The target was an ankyrin repeat-containing protein from Alteromonadaceae, possibly a single domain of the full protein. Its site ran across several helices and the loops between them, offering a mix of hydrophobic side chains, histidines and basic residues. The binder was a 72-residue minibinder that laid two helices and their connecting loop against this surface. All structures and binding effects described here came from computation, not from measurement.

Target sequence: MTFSIDQKLIFAVRGKNLELVKERIAAGGNLNYQDVSHGSALVAAINNNDVTMIQYLIDHGSDVNAENAHGIVPIEIALHHATDEVVRLLAWSGAKLHSRSRPHWRKRLEECLSSR

Starting design: SDDDDDDDDREEAKDMLLDLWILVSRFTNKAYQIVQERFPPDDEDEQELMKIIASTEKAMKREIDAMWDRVN

Co-folded model of the target and the binder:
Amino acid sequence: MTFSIDQKLIFAVRGKNLELVKERIAAGGNLNYQDVSHGSALVAAINNNDVTMIQYLIDHGSDVNAENAHGIVPIEIALHHATDEVVRLLAWSGAKLHSRSRPHWRKRLEECLSSR
Amino acid sequence: SDDDDDDDDREEAKDMLLDLWILVSRFTNKAYQIVQERFPPDDEDEQELMKIIASTEKAMKREIDAMWDRVN
């Protein structure tokens, strides 16, 4: 059994290998593919706090507001555990909280944005 | 009734499950980085190790998902 090109794209992001990511995109990998067990490329980059990769993925069409299987959007994952720099990058790129997002995530987002 | 204490307990459980999901993801990201640093892309041994890591991650996340469904 081999991994699909979409899975290989996510693995390249998880491995922080930007040149391989470029190759997998050129080979037709879907940036917005979500694997239930592995998540998405964008979420993998957020989990790495990999600002360069996050910016690259957004610039090439990653959906900053794509909900995971639990209805959680990427900026909520970032507000939960990522750096302020990642949070700001996502917010600047149009990521939005749900109206039902927990108050402490909303408060952290406001603080991150006002400090710049 | 639906007071703040019951909602807080449910939300704390969801936070813990999200912490566990993220911990598993960060752990396996590191494992992928170790493997990918040692082998060329699409190497036979690289792919076999990647399959082991992916299978383990899937098993742990399946249990976390089941607990998430019980909390919701």

In the starting model, the binder's first helix ran from the target's R102, past H80 and H81, to R14 and F11. The connecting loop lay by the target's K8, L20 and R24, and the second helix returned past its F3, H38 and H70. Each round mutated the best design so far and was compared with it.

Round 1 made D19S in the binder's first helix, and computed binding went up. The aspartate had rested against the target's H80 and hydrogen-bonded to it, whereas the serine formed hydrogen bonds with both H80 and H81. A small, uncharged side chain may have fitted beside these histidines more easily than a carboxylate, which is costly to strip of water. D19S was carried forward.

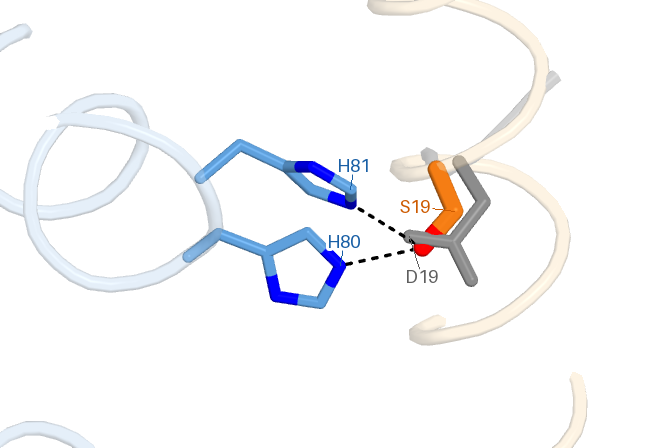
D19S beside the target's H80 and H81, with the old side chain in gray, the new one in orange and target residues in blue. Here and below, any dashes link polar atoms that lie close in one sampled model; only those that persist from model to model count as bonds in the text.

In round 2, I22L, one turn further along the same helix, lowered computed binding. The isoleucine had fitted against the target's I77, H80 and H81; the leucine kept I77 and H81 but lost H80. The binder's W21 also came away from the target's V43. Because the two side chains are equally large and similarly hydrophobic, the likely difference was shape, with branching close to the backbone filling this spot better. The isoleucine stayed.

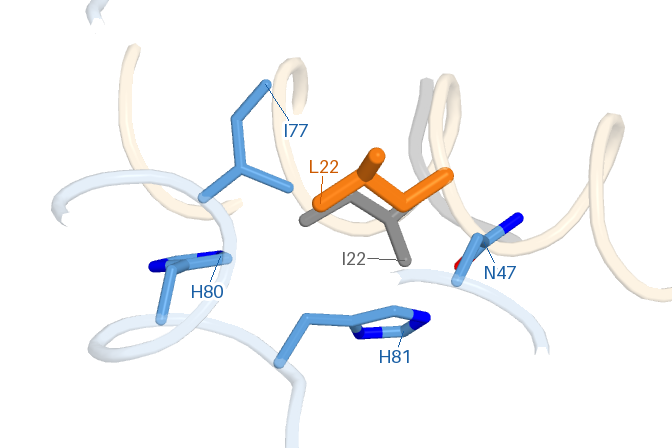
I22L with the target's N47, I77, H80 and H81.

Computed binding also went down with D65K, in the second helix, in round 3. The aspartate had hydrogen-bonded to the target's H38 and H70, while the lysine merely lay against H70. Elsewhere, the binder's L18 and W21 lost touch with the target's I72 and V43, respectively. A short hydrogen-bond acceptor appeared to suit these histidines better than a long, positive side chain, and the mutation was dropped.

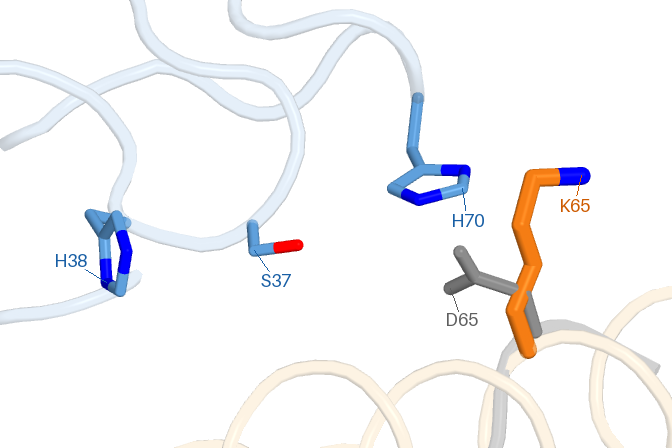
D65K with the target's S37, H38 and H70.

Round 4 placed P41M in the connecting loop, and computed binding fell. Both proline and methionine touched the target's L20, so the contacts did not explain the result. Proline may have helped by stiffening the loop, and it was retained.

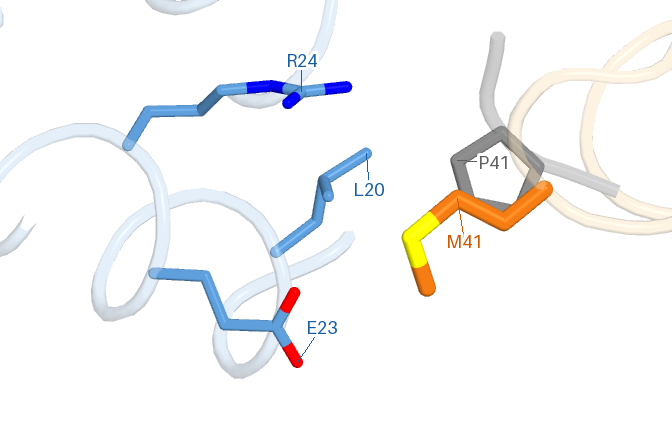
P41M with the target's L20, E23 and R24.

L18I, in round 5, left computed binding about the same. Either side chain sat in the first helix against the target's I72, H80 and W105. Small gains and losses occurred elsewhere, including loss of the contact between the binder's W21 and the target's V43, which was therefore not a reliable sign of trouble. This hydrophobic patch seemed less particular about branching than the one around the binder's I22. The design kept L18.

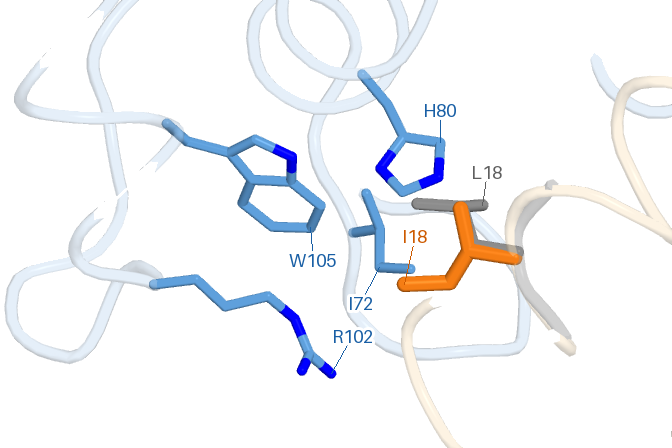
L18I with the target's I72, H80, R102 and W105.

Round 6 combined E12Q+Y32E+D42W, and computed binding dropped sharply. In the loop, D42 had formed salt bridges with the target's K8 and R24, but the tryptophan found no lasting partner. In the first helix, Y32 had lain against the target's F11 and R14; the glutamate still touched F11 and paired with R14 by charge, but offered no aromatic face. Position 12 went from grazing the target's R102 to making no stable contact. The lost loop salt bridges and the lost ring were both plausible causes, although their effects could not be separated. None of the mutations was kept.

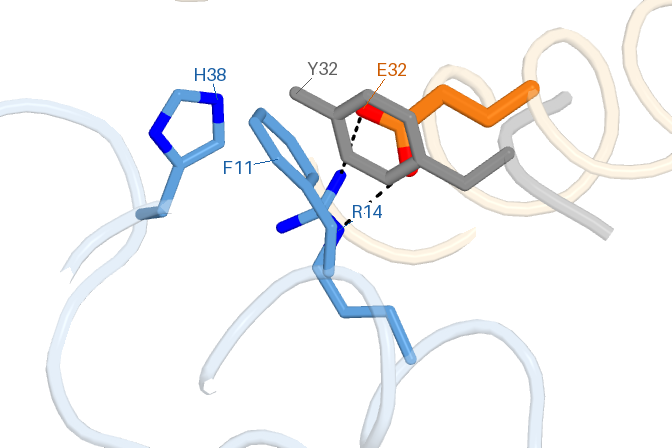
Y32E with the target's F11, R14 and H38.

With E12Y+D15G+E57L in round 7, computed binding went down. Glycine at position 15 kept the backbone hydrogen bond to the target's H80, but lost the aspartate's packing there and its salt bridge with R102. In the second helix, L57 touched the target's H38 in place of the salt bridge that E57 had made with R14. Y12 did not settle against the target. The set thus removed acidic partners from two target arginines and put a helix-destabilizing glycine into the first helix. Any of these changes could have contributed, and the set was discarded.

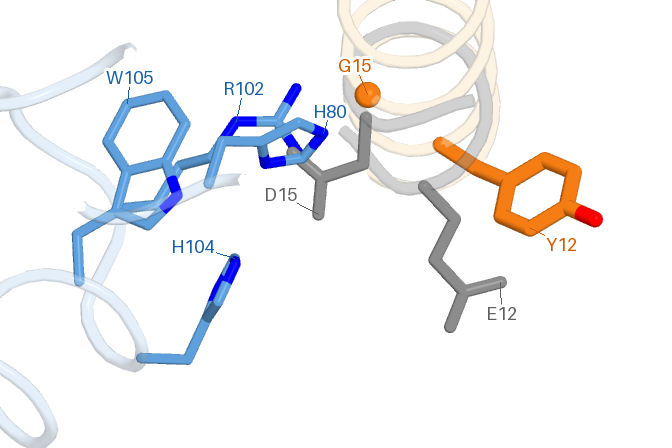
D15G and E12Y with the target's H80, R102, H104 and W105.

Round 8 introduced A54Y in the second helix, which raised computed binding. The alanine had only brushed the target's F11. The tyrosine reached the target's M1, F3, F11, D35 and H38, hydrogen-bonding to D35, while its backbone bonded to H38. The binder's nearby K51 also gained a hydrogen bond to the backbone of the target's M1. The ring probably filled vacant space among aromatic neighbors, with a polar partner available for its hydroxyl. The best design so far now carried D19S+A54Y.

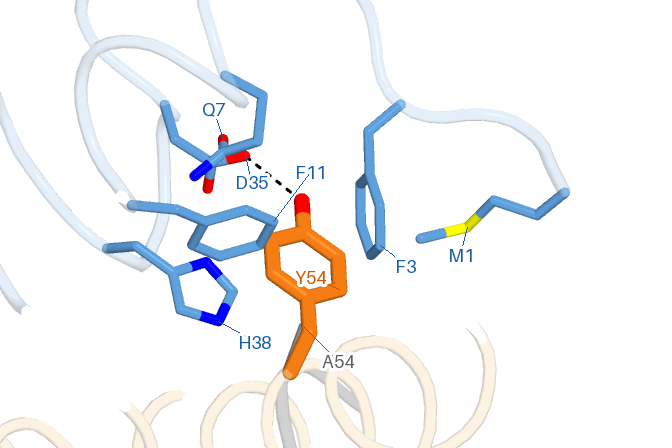
A54Y with the target's M1, F3, Q7, F11, D35 and H38.

E11Y+I22Q+N29L, all in the first helix, sent computed binding far down in round 9. The complex could not be modelled with confidence, so no new contacts could be assigned. Before the change, E11 had formed a salt bridge with the target's R102, I22 had nestled against its I77, H80 and H81, and N29 had hydrogen-bonded to its R14 and N48. Losing a charge pair, a hydrophobic contact and a polar anchor together may have left the helix poorly held, but no single mutation could be blamed. All were set aside.

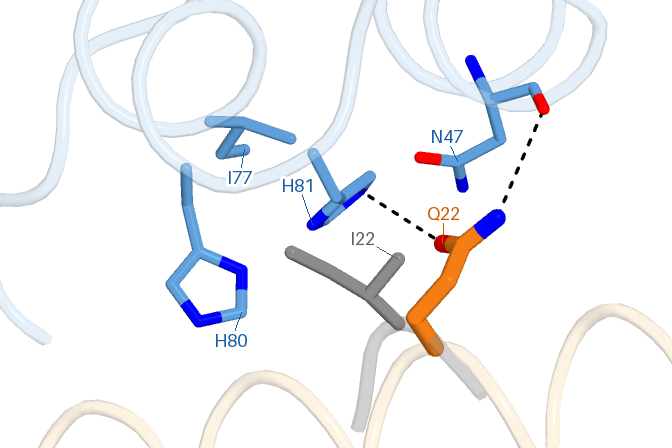
I22Q with the target's N47, I77, H80 and H81.

In round 10, Q47E near the start of the second helix made no appreciable difference to computed binding. The glutamine had been at the fringe of the target's F3 and K8, and the glutamate formed a salt bridge with K8. That lysine already had a partner in the binder's D42, and an exposed charge pair may gain little over contact with water. Q47 remained.

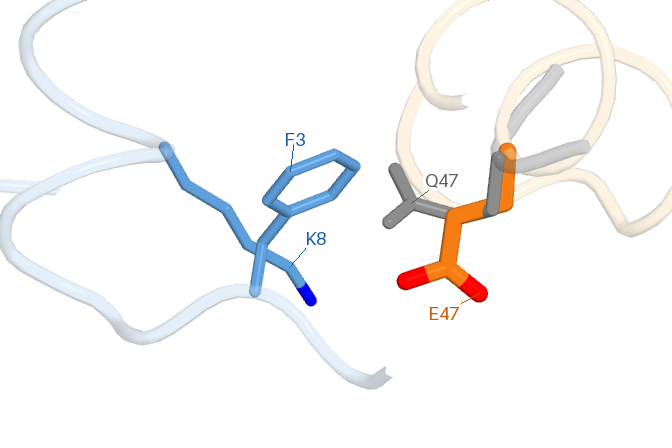
Q47E with the target's F3 and K8.

Round 11 tested D15R+K58H+D65R, and computed binding fell steeply. At position 15, the salt bridge with the target's R102 gave way to two positive charges in close proximity. K58 had contacted the target's H38, whereas the histidine only skimmed S37. R65 reached the backbone of the target's V36 and still touched H70, but lacked the aspartate's hydrogen bond to that histidine. Repulsion at R102 was a plausible contributor, and the change at 65 echoed D65K, though neither was isolated here. The set was not kept.

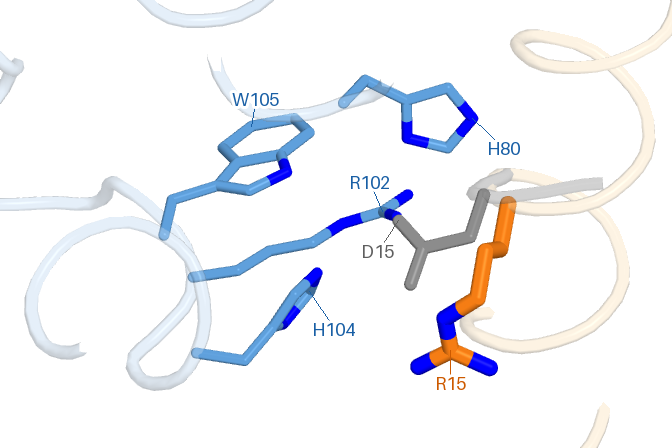
D15R with the target's H80, R102, H104 and W105.

A large drop in computed binding also followed D15Y+Y32W+D65T in round 12. Y15 spread across the target's H80, R102, H104 and W105 and hydrogen-bonded to H104, but could not supply the salt bridge. W32 touched the target's F11 and R14, as the tyrosine had. T65 scarcely reached the target's H70, and the binder's W68 lost its own hydrogen bond to that residue. The added aromatic contact did not rescue the set, which was dropped. Every design that replaced D15 or D65 had fared worse, suggesting that both acids were useful, although D15 was never changed alone.

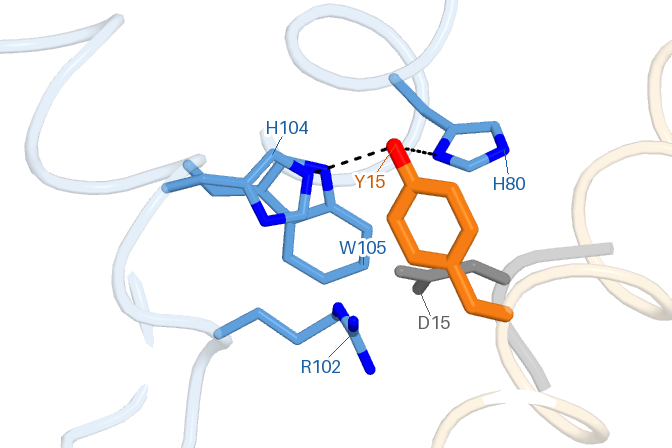
D15Y with the target's H80, R102, H104 and W105.

Round 13 shortened an acid in the second helix with E57D, and computed binding held level. The aspartate preserved the salt bridge with the target's R14 while giving up the glutamate's contact with H38. Charge seemed to matter more than length here, consistent with the decline of the set containing E57L. E57 was left in place.

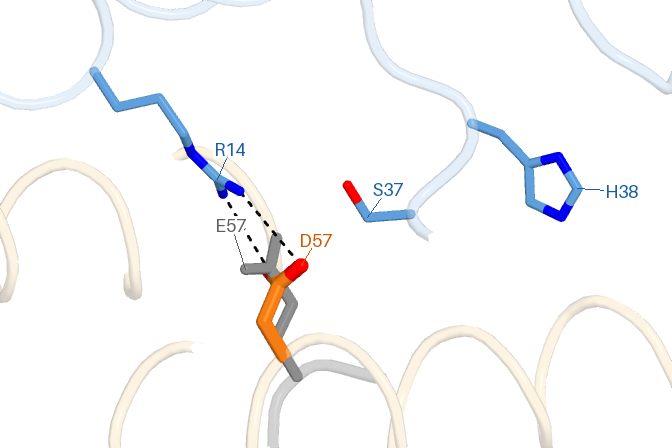
E57D with the target's R14, S37 and H38.

Computed binding was essentially unchanged by S19A in round 14. The alanine rested against the target's H80 and could not make the serine's hydrogen bonds to H80 and H81. The binder's E11 also lost its salt bridge with the target's R102. The serine's hydrogen bonds therefore looked dispensable, and the gain in round 1 more likely came from replacing the aspartate with something small and neutral. S19 was retained.

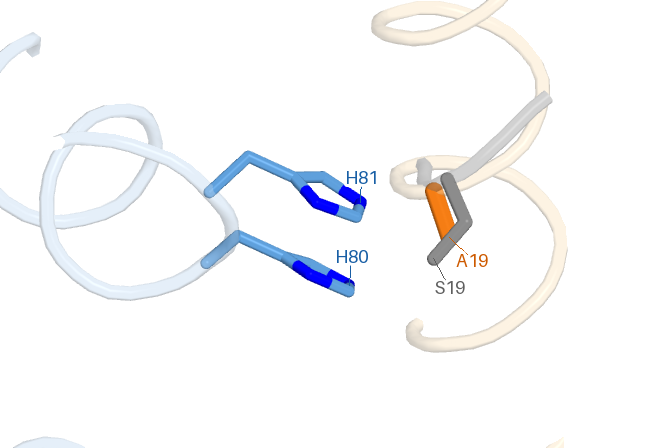
S19A with the target's H80 and H81.

In round 15, the single mutation R26Y in the first helix brought computed binding down by a wide margin. The arginine had lain along the target's N47 and H81 and hydrogen-bonded to the backbone of both. The tyrosine made no persistent contact. Its neighbors loosened too, as the binder's I22 lost the target's I77 and H80, and N29 lost its packing against the target's N48. A long, flexible donor that could reach backbone carbonyls apparently held this stretch of helix in place, which a rigid ring could not do. R26 stayed.

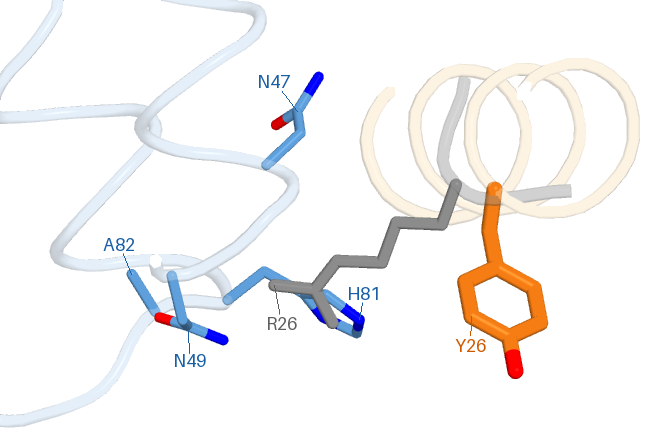
R26Y with the target's N47, N49, H81 and A82.

Round 16 brought together Q33E+M50Q+K58S, and computed binding went up. In the first helix, E33 kept contact with the target's G15 but lost the glutamine's contact with K16 and its hydrogen bonds to N48 and the R14 backbone. In the second helix, Q50 touched the target's F11 as the methionine had. S58 kept the backbone hydrogen bond to the target's H38 and added one from its side chain. The binder's E57 and K61 also gained contacts with H38, and N29 bonded to the backbone of the target's A44. A closer fit around H38, or a more negative binder facing a basic site, could have explained the gain, but no mutation could be credited individually. The set was carried forward.

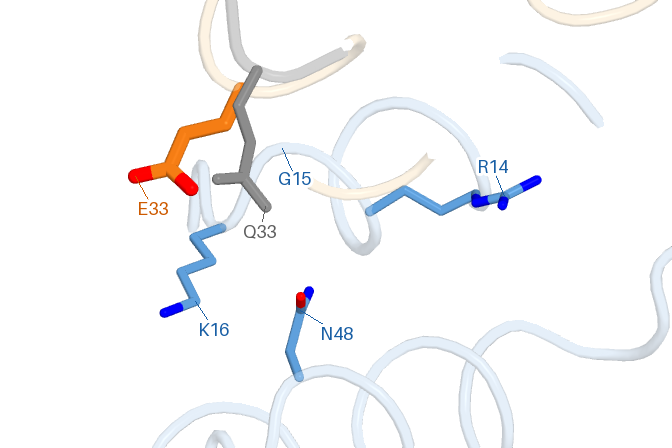
Q33E with the target's R14, G15, K16 and N48.

The best design overall was D19S+Q33E+M50Q+A54Y+K58S. Its predicted binding was far better than that of the starting design, and its interface was modelled with confidence.

Final design: SDDDDDDDDREEAKDMLLSLWILVSRFTNKAYEIVQERFPPDDEDEQELQKIIYSTESAMKREIDAMWDRVN

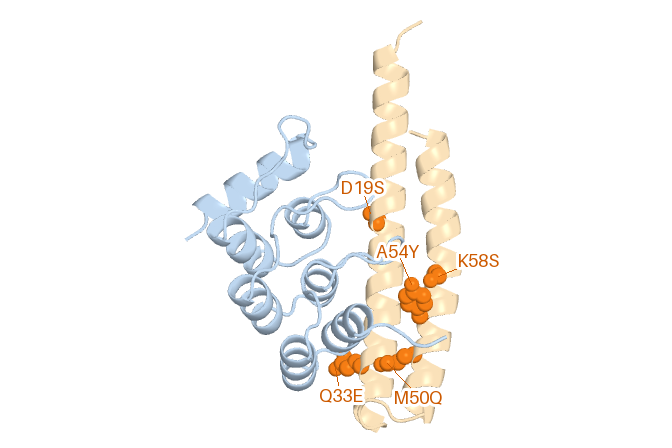
The final complex, with the target in pale blue, the binder in pale orange and side chains that differ from the start as orange spheres.

Taken together, the predictions favored a binder with arginine at 26 to reach the target's N47 and H81 backbone, isoleucine at 22 against its I77, H80 and H81, and tyrosine at 54 among its F3, F11, D35 and H38. They also favored a small neutral residue at binder position 19, proline at 41 and aspartate at 65, facing the target's H70. Leucine or isoleucine served at 18, and either acid at 57, opposite the target's R14. Evidence from combined mutations, which was less certain, supported keeping the binder's D15 by the target's R102, D42 by K8 and R24, N29 and Y32 around R14, and the trio of E33, Q50 and S58. The changes to avoid were a ring in place of R26, leucine at 22, methionine at 41, a positive charge at 65 and probably at 15, and the removal of several acidic partners from the target's basic residues.